# Substitutions in a minibinder against PhoB

The target was the bacterial phosphate regulon transcriptional regulatory protein PhoB.

Target sequence: MKRILVIEDEEDLREIVLFNLEKEGYRPLGVENANDALIALEEFSPDLILLDLMLPGLSGFQFLHILRNSAPPVKDTPVIVVSARTREGDIVRALEEGADDYVTKPFSVKVLLARVGALLRRTGKKGSGIINAGGISLDPDGMTVSVDGEEVSLTRKEFELLALLVSHPGRVFTRNQLLTNVWGYEADVVTRTVDAHVSSLRKKLGNAGTKIKTVPRIGYRLDP

Starting minibinder sequence: MTPKELLNRADFIALVLLVHYEQAKSLTKEQREEEYGKLVRLFEKIERYQDEIVAAADDEEIMSLYENFKEKYRSIKEKWEELMQ

All structures and changes in binding described here came from computation, not from measurement.

## R9->H/I13->M/K45->L

In the starting design, which served as the template, binder R9 formed a salt bridge with target E42 and I13 packed against that glutamate, while K45 paired with target E42 and E43. Replacing all three was computed to be strongly unfavorable, and the mutant could not be placed reliably on the target. Removing positive charge opposite an acidic patch was a plausible cause, although the substitutions were not tested separately.

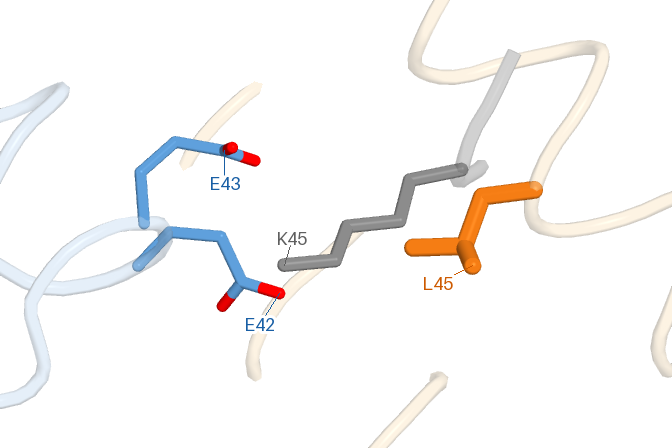
K45->L overlaid on the template pose near target E42 and E43, with the old side chain gray, the new one orange and target residues blue. Here and below, any dashes link polar atoms that lie close in one sampled model; the discussion ignores those that don't recur across predictions.

## V16->I/K38->M/Y49->H

Binder V16 lay against target L38 and I39, K38 made a salt bridge with target D36, and Y49 hydrogen-bonded to target E42. The computed effect was highly unfavorable, with no dependable binding mode. Methionine could not replace the ion pair, and the larger isoleucine may have crowded the hydrophobic contact.

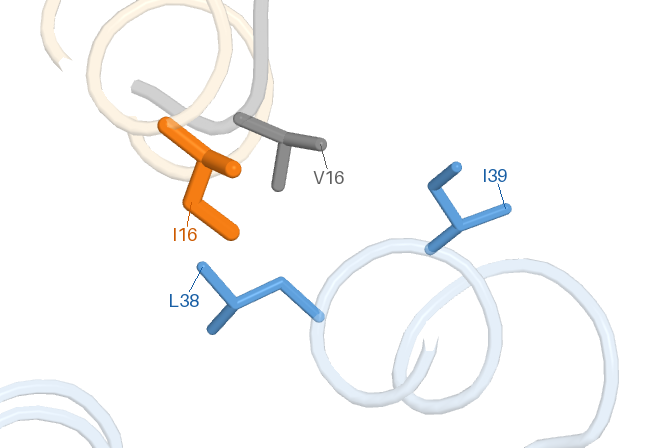
V16->I overlaid on the template pose beside target L38 and I39.

## R9->E/L42->V

This mutant altered binder R9, a charged partner of target E42, and binder L42, which rested on target I39, E42 and E43. It was computed to be very unfavorable, and its position on the target was uncertain. Glutamate would be expected to repel target E42, while valine might not span the surface that leucine covered.

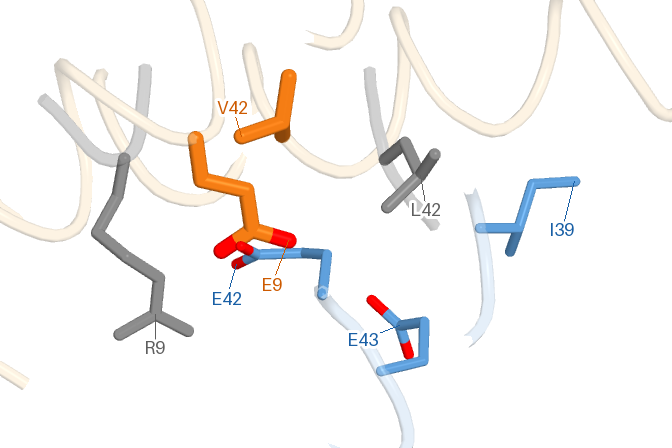
L42->V and R9->E overlaid on the template pose with target I39, E42 and E43.

## N8->K/Q23->F

Binder N8 touched target A71, in a loop, and Q23 hydrogen-bonded to target N35. Together, the substitutions were computed to be strongly unfavorable. K8 still met A71, F23 packed against N35 without the hydrogen bond, and binder F12 gained contact with target S70. These modest changes did not explain so large a penalty.

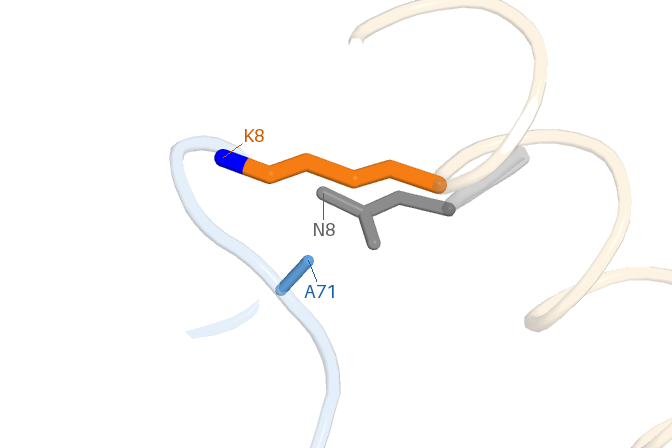
N8->K next to target A71.

## L39->D/L42->M/Y49->K

On the binder's second helix, L39 and L42 both covered target I39, with L42 also reaching target E42 and E43, and Y49 hydrogen-bonded to target E42. The calculation was heavily unfavorable and gave no trustworthy complex. Aspartate probably suited the nonpolar I39 poorly, since burying a charge is costly, but the other substitutions may have contributed.

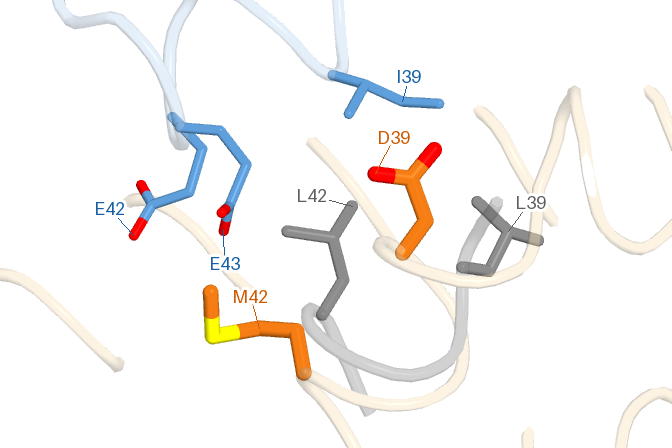
L42->M and L39->D overlaid on the template pose near target I39, E42 and E43.

## F12->L/L15->Q/L42->I

Binder F12 packed against target L41 and E42, L15 only grazed target I66, and L42 sat on target I39, E42 and E43. This combination was computed to be very unfavorable, leaving the binding mode unresolved. Positions 12 and 42 remained hydrophobic, so their shape may have mattered, though the polar glutamine could also have been responsible.

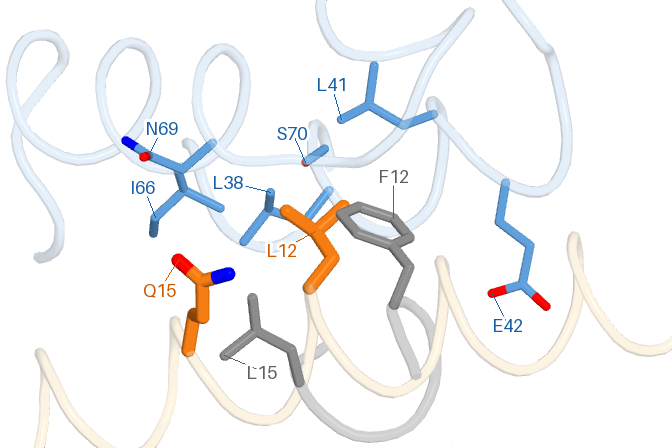
F12->L and L15->Q among target residues including L41, E42 and I66.

## N8->D/I13->L

In the template, binder N8 contacted target A71 and I13 contacted target E42. A large unfavorable change was computed for the pair. Both new side chains kept those partners, and binder V19 reached target L58, but binder F12 and L42 lost their packing against target E42. The altered branching at position 13 or the new negative charge may have shifted the fit around that glutamate.

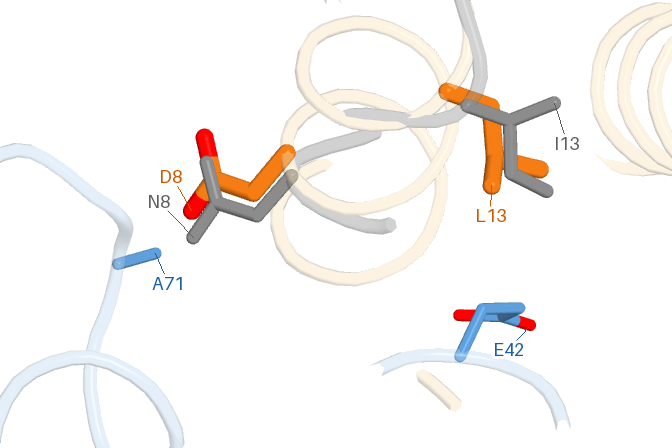
I13->L and N8->D with target E42 and A71.

## F12->I/L15->Y/K45->L

The replaced binder residues were F12, which lay on target L41 and E42, L15, at the fringe of target I66, and K45, which bridged to target E42 and E43. The mutant was computed to be strongly unfavorable, and no credible pose emerged. It lacked both the flat ring at position 12 and the charge at position 45, and either loss could have undermined the interface.

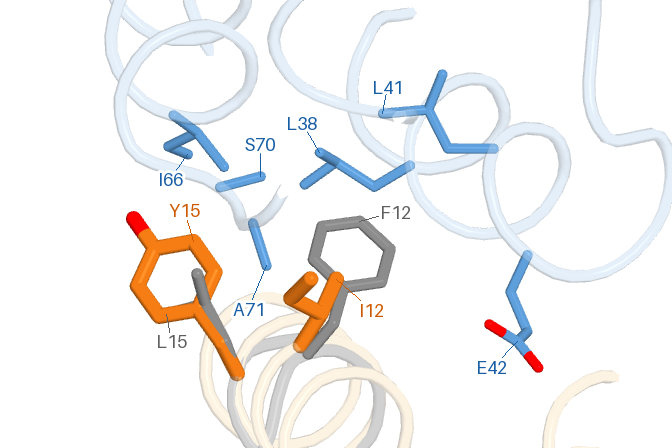
F12->I and L15->Y overlaid on the template pose near target L41, E42 and I66.

## H20->S/L42->N

Binder H20 hydrogen-bonded to the backbone of target N35 and packed against N35 and I39, while binder L42 also covered target I39 and the two glutamates. The computed outcome was highly unfavorable, with no reliable placement. Serine was probably too short to stand in for histidine, and both polar replacements would have offered I39 less cover.

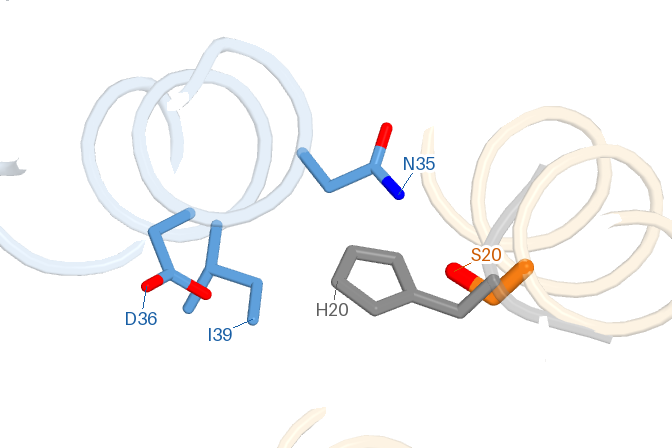
H20->S overlaid on the template pose beside target N35, D36 and I39.

## R9->Y/F12->R/L42->K

Binder R9, F12 and L42 all met target E42, the first through a salt bridge and the others through packing. Changing them together was computed to be very unfavorable, and the complex was poorly defined. Although the mutant gained net positive charge, it put charged groups where nonpolar ones had covered target L41 and I39. This suggested that charge could not replace packing.

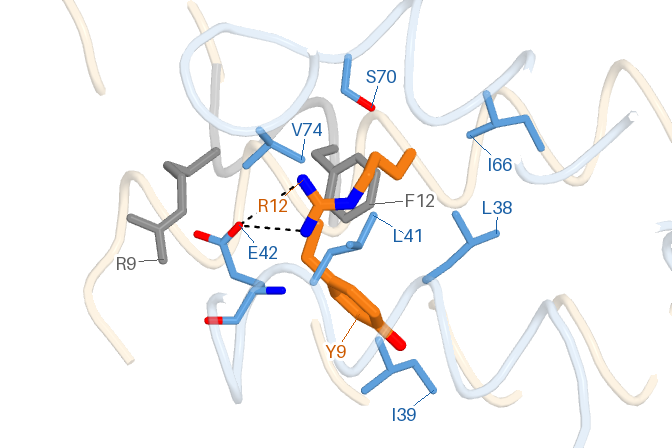
F12->R and R9->Y among target residues including I39, L41 and E42.

## Q23->M/L39->M

Binder Q23 supplied a hydrogen bond to target N35, and binder L39 packed against target I39. The two methionines were computed to be unfavorable. M23 touched N35 without hydrogen bonding, and M39 stayed on I39. However, binder L42 lost contact with target E42 and E43, and K45 lost its salt bridge to E43, so the second helix may have sat less well against the acidic patch.

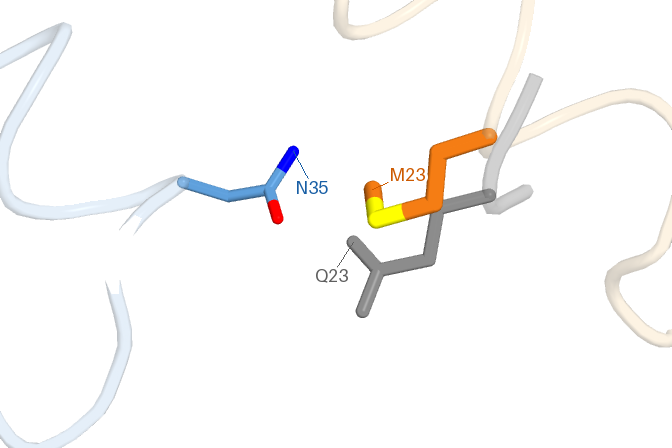
Q23->M beside target N35.

## F12->Y/L42->R

Binder F12 rested on target L41 and E42, and binder L42 on target I39, E42 and E43. Computation found this mutant strongly unfavorable and could not settle on a pose. The added hydroxyl may have fitted poorly, or arginine may have disrupted the packing on I39. Every replacement at either position had fared similarly, though always alongside other substitutions.

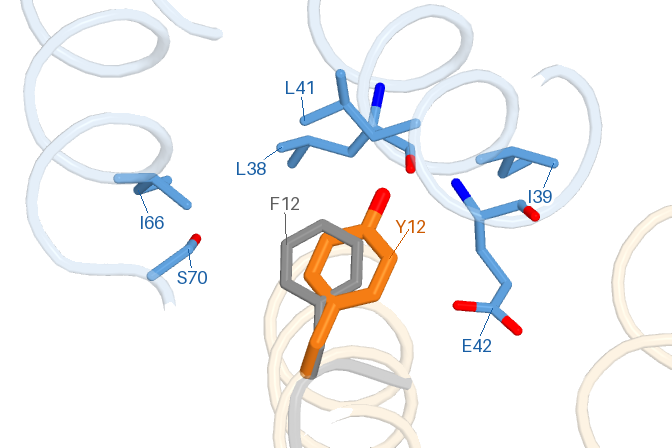
F12->Y overlaid on the template pose near target L41, E42 and I66.

## R9->K/L39->V

These conservative substitutions affected the salt bridge from binder R9 to target E42 and the packing of binder L39 on target I39. The result was computed to be unfavorable. K9 preserved the salt bridge and binder K38 gained packing against target D36, but V39 scarcely reached I39. Reduced hydrophobic contact was the likelier cause, although a cost from lysine could not be excluded.

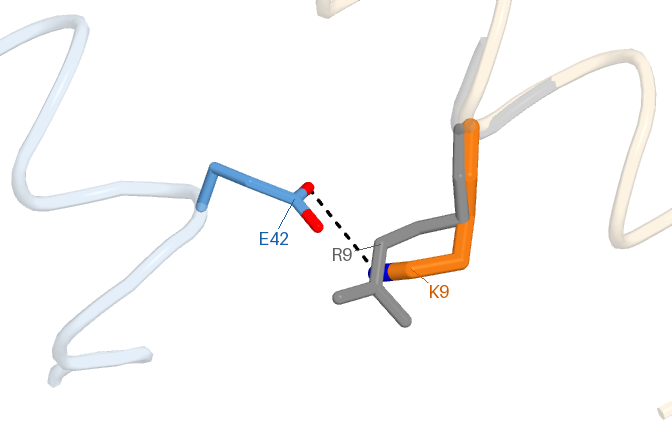
R9->K next to target E42.

## A10->M/Q23->Y/Y49->F

Binder A10 had no persistent contact with the target, whereas Q23 and Y49 hydrogen-bonded to target N35 and E42, respectively. The mutant was computed to be favorable and became the new template. M10 likewise made no steady contact, Y23 packed against N35, and F49 only brushed E42. Neither hydrogen bond was therefore indispensable in this setting. The contacts did not explain the gain, which could not be assigned to any one substitution.

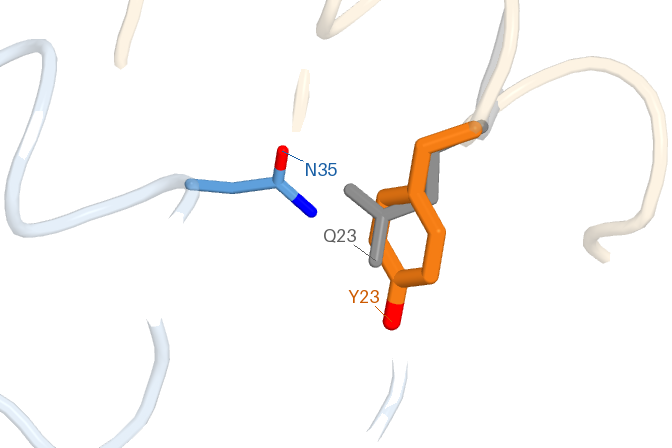
Q23->Y beside target N35.

## L15->V/Y23->S

In the new template, binder L15 made marginal contact with target I66, and Y23 lay against target N35. This pair was computed to be favorable and was carried forward. V15 remained at the edge of I66, while S23 restored a hydrogen bond to N35. A small polar side chain may have suited the asparagine's amide, but the valine's contribution was not isolated.

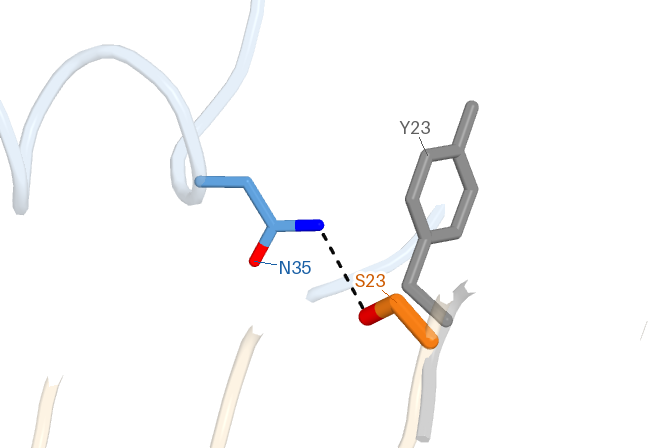
Y23->S beside target N35.

## The final design and the preferences of the target

The best design overall carried A10->M/L15->V/Q23->S/Y49->F. Relative to the start, it was computed to be strongly favorable, with a confidently predicted interface.

Final minibinder sequence: MTPKELLNRMDFIAVVLLVHYESAKSLTKEQREEEYGKLVRLFEKIERFQDEIVAAADDEEIMSLYENFKEKYRSIKEKWEELMQ

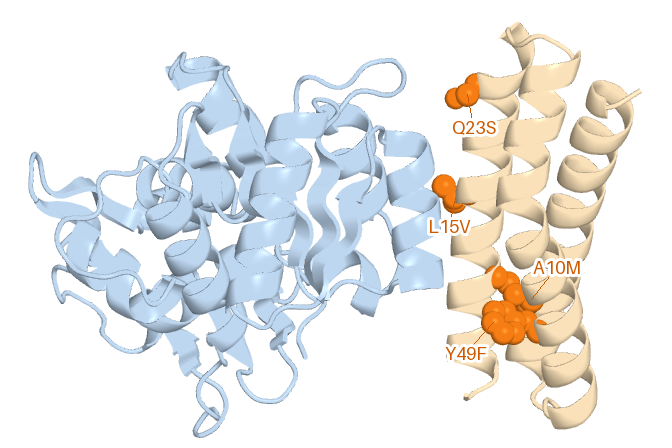
The final complex, with the target pale blue, the binder pale orange and side chains that differ from the start shown as orange spheres.

The predictions favored nonpolar cover for target L38, I39 and L41, supplied by binder F12, V16, V19, L39 and L42, with V19 also reaching target L58. Binder I13 packed against target E42, N8 met target A71, and H20 combined packing on target I39 with a hydrogen bond to the backbone of target N35. Positive side chains complemented the nearby acidic residues: in the final model, binder R9 and K45 paired with target E42, R41 with target E43, and K38 with target D36.

The favorable mutants left these residues intact and changed more peripheral ones. The best arrangement had serine at binder position 23 to hydrogen-bond with target N35, valine at 15, methionine at 10 and phenylalanine at 49. The predictions argued against removing or reversing the positive charges, putting polar or charged groups on the hydrophobic patch, or reshaping binder F12, L39 and L42, even conservatively. Because every mutant combined substitutions, these preferences remained inferences about individual positions.